Nanobody variants modelled against a DUF1810 family protein

The nanobody covered a patch of the target where helices met loops. Tyrosines, a tryptophan and a methionine gave this surface much of its character, with a histidine, lysines and aspartates set among them. The target was a DUF1810 family protein from Bacteroides. Complexes and binding effects alike were computed, the effects from a model's own rating of each interface; nothing was measured, and whether any design binds is unknown.

Target sequence: MKNYKQEVERFRKAQEKDWETVREELVDGHKYGHWIWYIFPQLKGFGYSYMSEYYGIDGREEALAYYADDYLRDHLIEATSLVLNHKDKDIREIMGSDIDALKLKSSMTLFWEVTRNPLFKEVLDSFYGGVMDMKTKGYL

Starting nanobody, the first reference: QVQLQESGGGLVQAGGSLRLSCVASGRTFSLYPMVWFRQAPGKERKFVAAIFNGETNYAESVKGRFTISRDNAKNTVHLQMNSLKPEDTAVYYCHSEDDRLDALYWGKGTQVTVSS

Here is the predicted structure of the unmutated complex.
């Protein structure tokens, strides 16, 4: 049985190194760095890369453990709020690519479904026309 | 165009050591993950070690024997392989990715052969 409380430490370690840079880029309204996997995590199995697999969330139980961690939760909320400060921009411009915009959609779908915090739904409504990532929804 | 070039493979006796290198060219890779995979004949590629943002991760089968390190000034990643076993025999591939381009990069591989 996996200990998801311990497994989410990989996200904390990455964020302890990068959070201030991530925050600055999101305040500016454009992602320059390579941090999508551990700032806006998505379910495991959706990517083709080592990073997508390593930082992939292992189902509902790990998503709940992620959100129960005060450090990770507060950063997800702040990062999401900062994205919402740029509703005047196309989300692909904010995220720096079509691919990272799709990963954000998957992440917001995941955390909306698991937590029901309306902040995540607001991203989907504001930038994606209210459309969820149906692959994520189907796997939960 | 990004290119990855491995070197340092060869034939070694069990219990010996080898040091693999992978040089990246094209874009600066200091901000990207660098990963080693290996593939024995007729087998699927298996993860060996990764380094990203100062963090390292290892497959259980190599933990304590292999060490990955990175020289950002030279755009080079190294895999120090100690206490080699015949089951470590494989082609070792250097791998990286660029999340913005959804791009995966692979080197040509370097053969490591561990004789008993």
């Amino acid at each position: 049985m996996k200990n998801y409380k311990q497994e989410v430490e990989r996200f904390r370690k990455a964020q302890e190194k990068d959070w201030e840079t991530v925050r600055e880029e999101l305040v500016d309204g454009h992602k320059y760095g390579h941090w999508i996997w551990y700032i806006f995590p998505q379910l495991k199995g959706f990517g083709y890369s080592y990073m997508s697999e390593y930082y992939g969330i292992d189902g509902r139980e790990e998503a709940l453990a992620y959100y129960a961690d005060d450090y990770l939760r507060d950063h997800l909320i702040e990062a999401t709020s900062l994205v919402l400060n740029h509703k005047d921009k196309d989300i692909r411009e904010i995220m720096g690519s079509d691919i990272d915009a799709l990963k954000l959609k998957s992440s917001m779908t995941l955390f909306w479904e698991v937590t029901r915090n309306p902040l995540f739904k607001e991203v989907l409504d504001s930038f994606y026309g209210g459309v969820m990532d149906m692959k994520t929804k189907g796997y939960l | 165009q990004v290119q990855l070039q491995e070197s340092g493979g060869g034939l070694v006796q069990a219990g010996g050591s080898l040091r693999l290198s992978c040089v990246a060219s094209g874009r600066t890779f200091s901000l990207y993950p660098m990963v080693w995979f290996r593939q024995a004949p007729g087998k699927e590629r298996k993860f060996v070690a990764a380094i990203f943002n100062g963090e390292t991760n290892y497959a259980e089968s190599v933990k304590g024997r292999f060490t990955i390190s990175r020289d950002n000034a030279k755009n080079t990643v190294h895999l120090q392989m100690n206490s080699l076993k015949p089951e470590d025999t494989a082609v070792y591939y250097c791998h990286s990715e660029d999340d913005r381009l959804d791009a995966l990069y692979w080197g040509k591989g370097t053969q490591v052969t561990v004789s008993s």

Residues were numbered sequentially along each chain, not by an antibody scheme. CDR1, CDR2 and CDR3 are the nanobody's three binding loops. Each variant was built on the reference, the best design so far.

The first variant carried V35W in CDR1 with D99S and R100N in CDR3. It was a much poorer predicted binder, and the reference stood. In the reference, Val35 packed on target Tyr50, Asp99 formed a salt bridge with target Lys31 and hydrogen-bonded to target His34, and Arg100 reached the backbone of target Lys31 and Tyr32. The model gave the variant no reliable placement, so its new contacts could not be read. Losing the charge that faced Lys31 may have contributed, but the three changes were not separated.

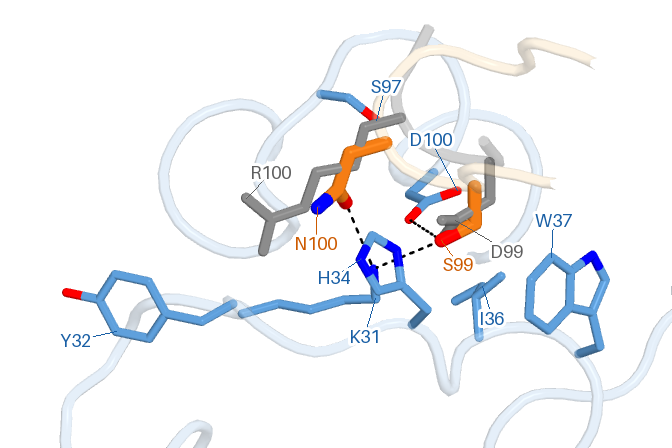
Close-up of R100N and D99S, with the old side chains in gray, the new ones in orange and target residues, including Lys31, His34 and Trp37, in blue. Throughout, dashed lines are the polar contacts of just the one model drawn; the description keeps to bonds found in a majority of the models.

The next variant combined A50P and F52R in CDR2 with D102N in CDR3. The predicted effect was strongly negative, and the reference was kept. Ala50 had packed on target Tyr50, Phe52 on target Tyr38 and Met51, and Asp102 on target Ile99. The variant's own pose was too uncertain to interpret. Arginine probably suited the tyrosine and methionine surface less well than the phenylalanine ring, though any of the three changes could have done the damage.

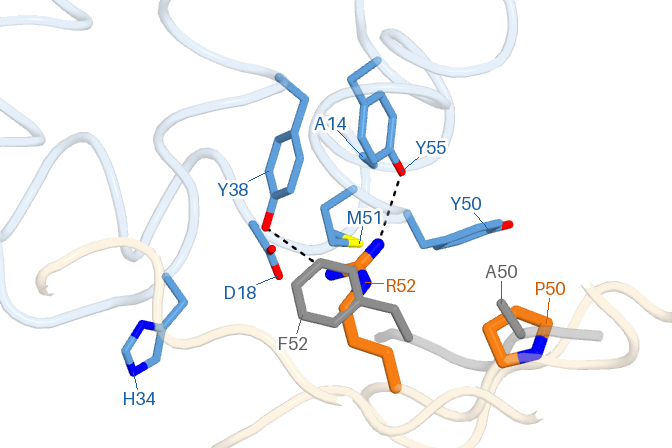
Close-up of F52R and A50P near target Tyr38, Tyr50 and Met51.

Another triple variant held P33R in CDR1, F52N in CDR2 and R100K in CDR3. By the model it was far less likely to bind, so the reference did not change. Pro33 had packed on target Met51, Phe52 on Tyr38 and Met51, and Arg100 had bonded to the backbone of target Lys31 and Tyr32. No trustworthy new contacts emerged. R100K kept the positive charge, so a lost charge could not explain the result; the smaller, polar Asn52 may have been one cause.

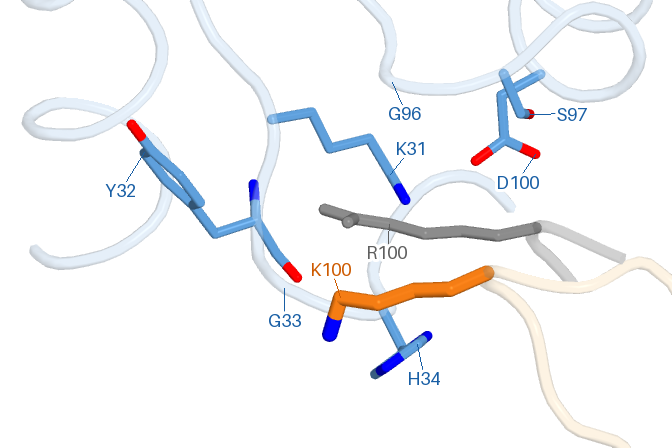
Close-up of R100K, the variant laid onto the earlier design's pose, near target Lys31, Tyr32 and His34.

Y32L in CDR1 was then paired with D99Y in CDR3. This pair was predicted to impair binding severely, and the reference remained. Tyr32 had packed on target His34 and hydrogen-bonded to it, while Asp99 had met both His34 and Lys31. The modelled pose was again unreliable. Leucine cannot make a side-chain hydrogen bond and tyrosine lacks aspartate's charge, so polar contacts were probably lost at both positions.

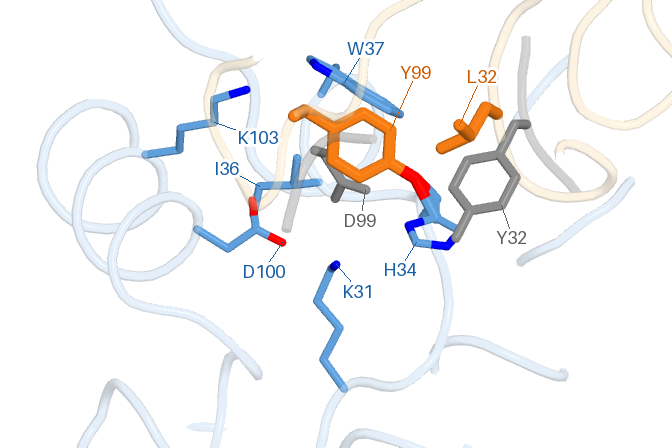
Close-up of D99Y and Y32L near target Lys31, His34 and Trp37.

A single substitution, L104E, changed the far end of CDR3. It was a poorer predicted binder, though not drastically so, and it was not carried forward. Leu104 had packed on target Ser49. Where Glu104 would settle was unclear from the model, and that one modest contact did not explain the loss.

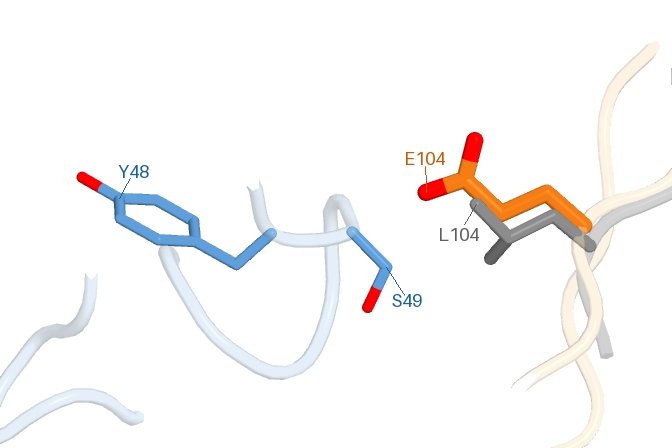
Close-up of L104E near target Tyr48 and Ser49.

The same leucine was next replaced by glutamine, L104Q, again alone. The model rated this variant less likely to bind, and the reference held. The packing on target Ser49 was the contact at stake, and the new side chain could not be placed dependably. Glutamine is neutral, so negative charge was probably not the whole problem with changing this residue.

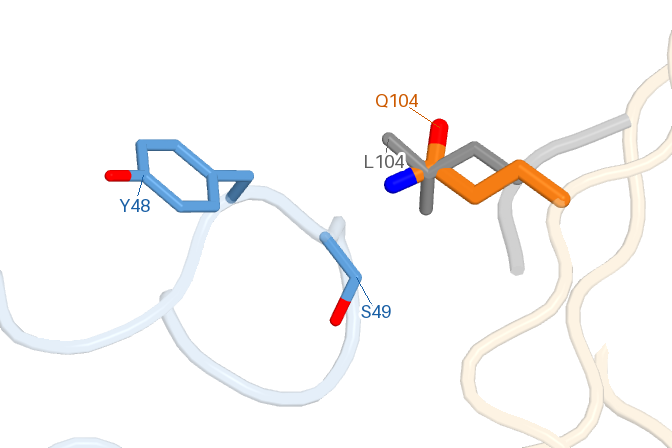
Close-up of L104Q near target Tyr48 and Ser49.

V35E was tried alone in CDR1. Its predicted effect was strongly negative, leaving the reference as it was. Val35 had packed on target Tyr50, the same tyrosine met by the nanobody's Phe47 and Ala50. The variant had no dependable pose, but an acidic side chain was probably a poor substitute for a small hydrophobic one against that ring.

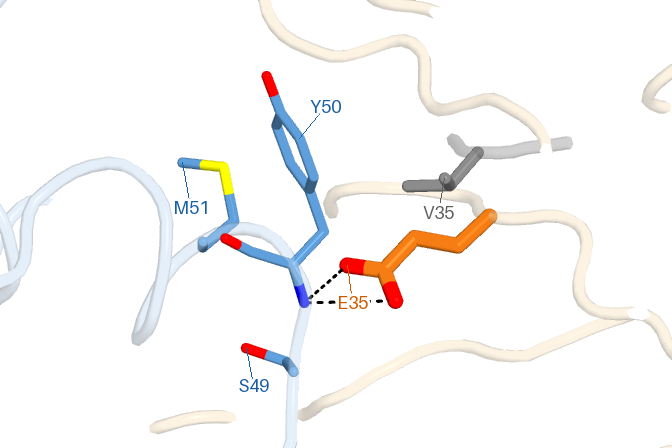
Close-up of V35E near target Ser49, Tyr50 and Met51.

N53S in CDR2 came together with D102Q in CDR3. The pair made a far poorer predicted binder and was dropped. Asn53 had packed on target Lys17 and hydrogen-bonded to target Asp18, and Asp102 had packed on Ile99. The new arrangement could not be read with confidence. Serine is shorter than asparagine and may not have reached Asp18, but D102Q could equally have mattered.

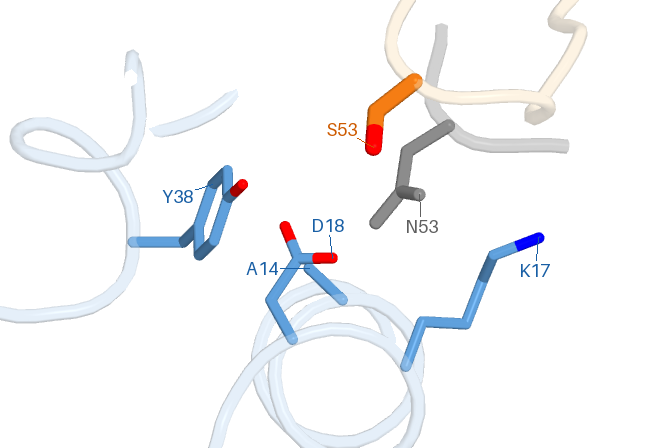
Close-up of N53S near target Lys17, Asp18 and Tyr38.

F52K and N53P in CDR2 were joined by L104I in CDR3. Binding was predicted to suffer heavily, and the reference persisted. The substitutions touched Phe52's packing on target Tyr38 and Met51, Asn53's contacts with Lys17 and Asp18, and Leu104's with Ser49. The model settled on no convincing replacement for them. Proline has no side-chain group for hydrogen bonding, so the link to Asp18 was probably lost, one possible cause among three.

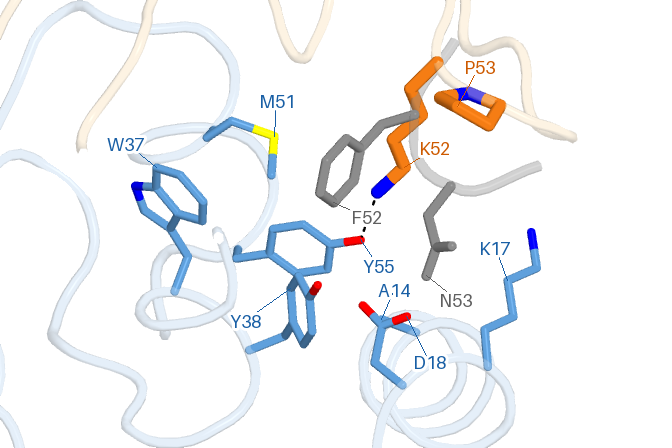
Close-up of F52K and N53P near target Lys17, Asp18, Tyr38 and Met51.

Two neighbouring aspartates in CDR3 were altered by D98Q and D99E. The result was a much poorer predicted binder, and neither change was kept. Asp98 had only grazed target His34, whereas Asp99 had bridged to Lys31, bonded to His34 and packed on His34 and Trp37. The variant's contacts were not resolved. Glu99 retained the negative charge, so its extra length may have fitted poorly, although D98Q was not ruled out.

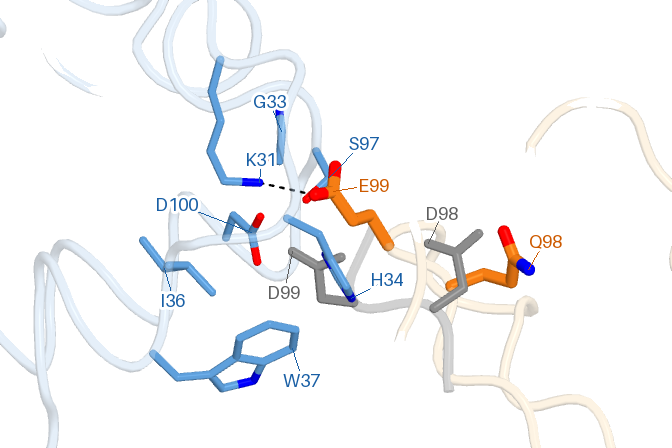
Close-up of D99E and D98Q near target Lys31, His34 and Trp37.

L31Y in CDR1 was combined with F52N in CDR2. By the model the pair was far less likely to bind, and the reference was retained. Leu31 had made only slight contact with target His34, while Phe52 had packed on Tyr38 and Met51. No firm pose was available for the pair. Asparagine offers no aromatic ring to that surface, which may have weakened it, but L31Y was not tested apart.

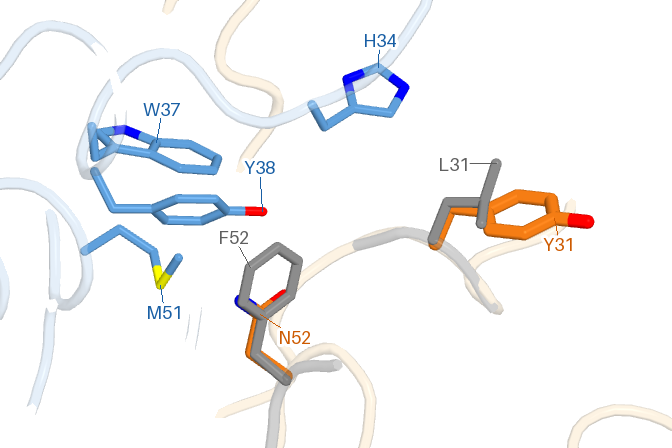
Close-up of F52N and L31Y near target His34, Tyr38 and Met51.

S30N, in CDR1, was examined alone. Predicted binding was essentially unchanged, and the reference was not replaced. Neither Ser30 nor Asn30 kept a steady contact with the target, which fitted the neutral result.

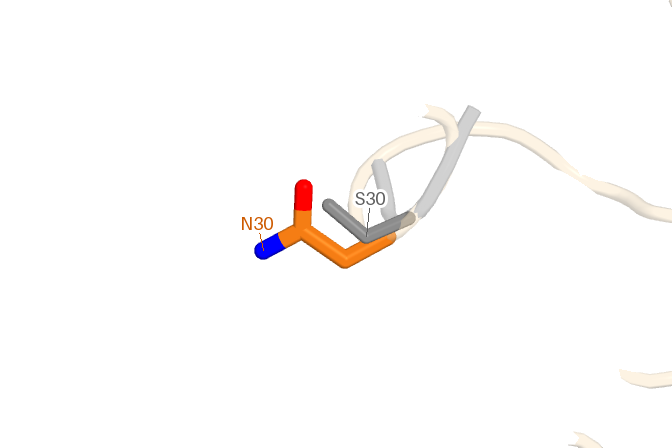
Close-up of S30N, with no target residue close enough to be drawn.

S30N then returned alongside E55I in CDR2 and L104Q in CDR3. This variant was a better predicted binder, and it became the reference with all three substitutions. Glu55 had packed on target Lys17 and formed a salt bridge with it; Ile55 packed on target Ala14 and Lys17 instead. Gln104 only brushed Tyr48 and Ser49, and Tyr32 lost its hydrogen bond to His34. Because S30N and L104Q had not helped singly, E55I was the likelier source of the gain, perhaps through its hydrophobic contact with Ala14, but a joint effect remained possible.

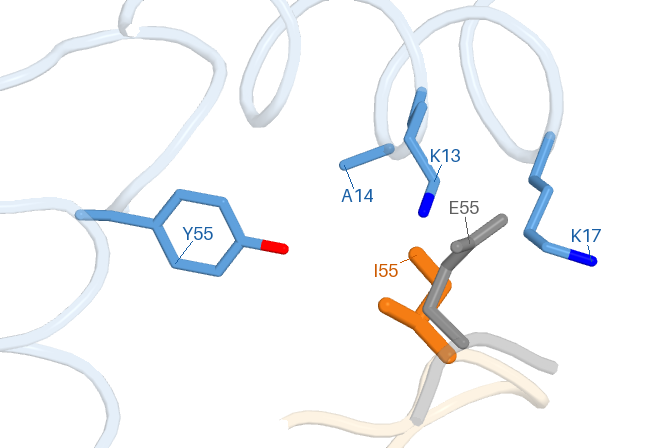
Close-up of E55I near target Ala14, Lys17 and Tyr55.

F29S was a single substitution in CDR1. It was predicted to improve binding and was carried forward. Phe29 had made no steady contact, and Ser29 came only marginally near target His34. The larger shift was elsewhere: Phe52 gained packing on target Tyr50, Tyr54 and Tyr55 while losing Tyr38, and Arg100 lost its packing on His34. The added aromatic contacts may account for the gain, though how residue 29 brought them about was not evident.

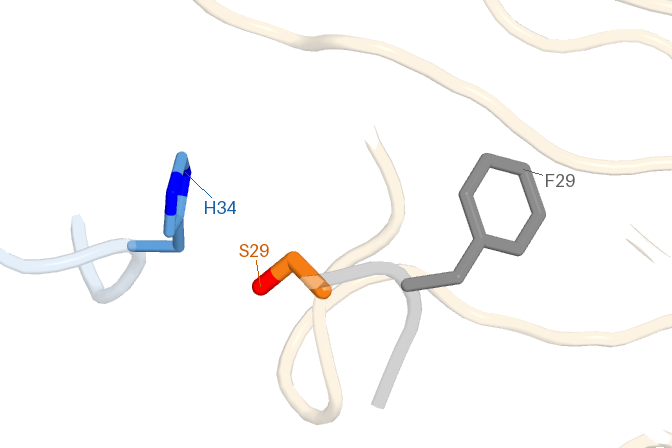
Close-up of F29S near target His34.

P33S in CDR1, A50V in CDR2 and Q104R in CDR3 were introduced together. The variant was a much poorer predicted binder, so the reference kept Pro33, Ala50 and Gln104. Here the pose was readable: Ser33 still packed on target Met51, and Val50 on Tyr50. Arg104 packed on Tyr48 but lost the hydrogen bond Gln104 had made to that residue's backbone. Asn30 gained packing on His34. Around target Tyr50, however, Phe52 and Glu97 lost packing and Asn57 lost a hydrogen bond. This loosening may explain the decline, without showing which substitution caused it.

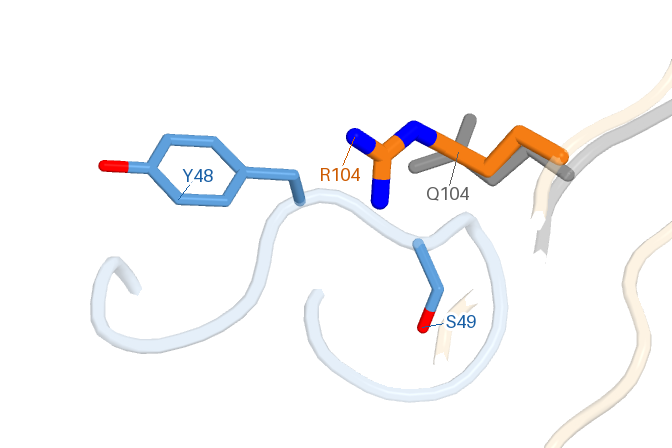
Close-up of Q104R near target Tyr48 and Ser49.

R100Y, in CDR3, was made alone. The model saw no real difference in binding, and Arg100 stayed in the reference. Arg100 had hydrogen-bonded to the backbone of target Tyr32; Tyr100 bonded to the backbone of Tyr32 and Gly33 and packed on His34. These extra contacts brought no predicted gain, for no reason the contacts revealed.

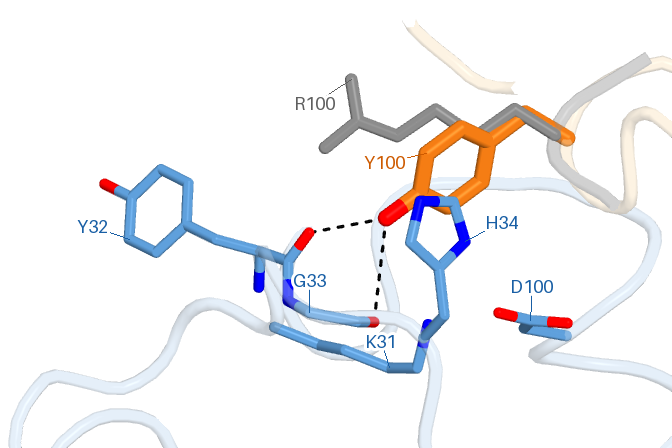
Close-up of R100Y near target Tyr32, Gly33 and His34.

N30G and P33V were made together in CDR1. The pair was a better predicted binder and became the reference. Asn30 had made no steady contact, and Gly30 merely skimmed target His34. Pro33 had packed on Met51, whereas Val33 packed on both Tyr50 and Met51. That wider hydrophobic contact may have helped, but the two substitutions were not separated.

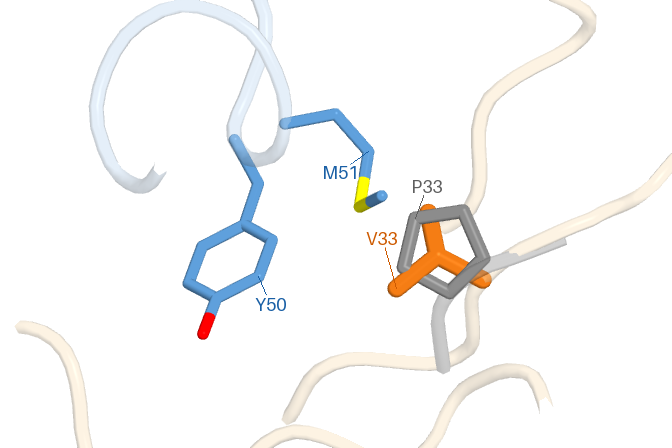
Close-up of P33V near target Tyr50 and Met51.

This last variant was the overall best, with a predicted improvement over the starting nanobody that was large and a modelled interface that was moderately confident. It carried F29S, S30G, P33V, E55I and L104Q.

Final nanobody: QVQLQESGGGLVQAGGSLRLSCVASGRTSGLYVMVWFRQAPGKERKFVAAIFNGITNYAESVKGRFTISRDNAKNTVHLQMNSLKPEDTAVYYCHSEDDRLDAQYWGKGTQVTVSS

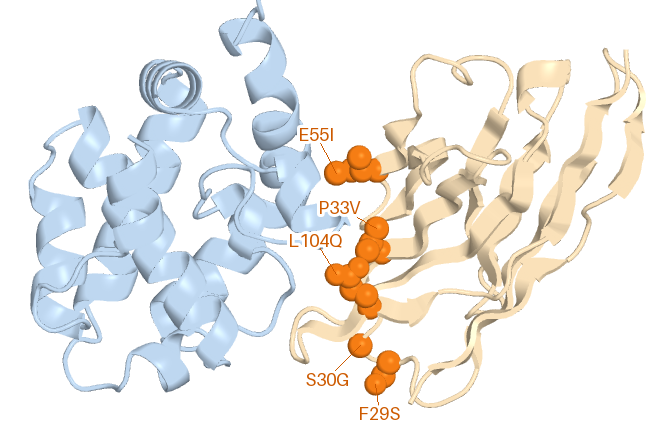
The whole final complex, with the target in pale blue, the nanobody in pale orange and the side chains that differ from the start as orange spheres.

For this target, the predictions favored a hydrophobic and aromatic center on target Tyr50 and Met51, framed by selective polar contacts. Position 35 wanted a small hydrophobic residue: V35E failed alone, while V35W failed only in a group. Phe52 appeared valuable for its ring, since arginine, asparagine and lysine there all came in much poorer variants, though never alone. Valine looked suitable at 33; arginine and serine appeared only in failed groups. Ala50 was best left small, with the same doubt about proline and valine.

At the edges, the predictions favored keeping Asn53 near target Asp18, Tyr32 near His34, and Asp99 near His34 and Trp37; substitutions at all three appeared only in failed combinations. Isoleucine at 55 was favored over a salt bridge to Lys17, though it was never isolated. Gln104 was context-dependent, poorer alone at the start yet part of the best design, where it bonded to the backbone of Tyr48. Position 100 tolerated tyrosine, and serine at 29 helped for reasons only partly visible. The main things to avoid were an acid against Tyr50 and, more tentatively, the loss of the aromatic ring at 52.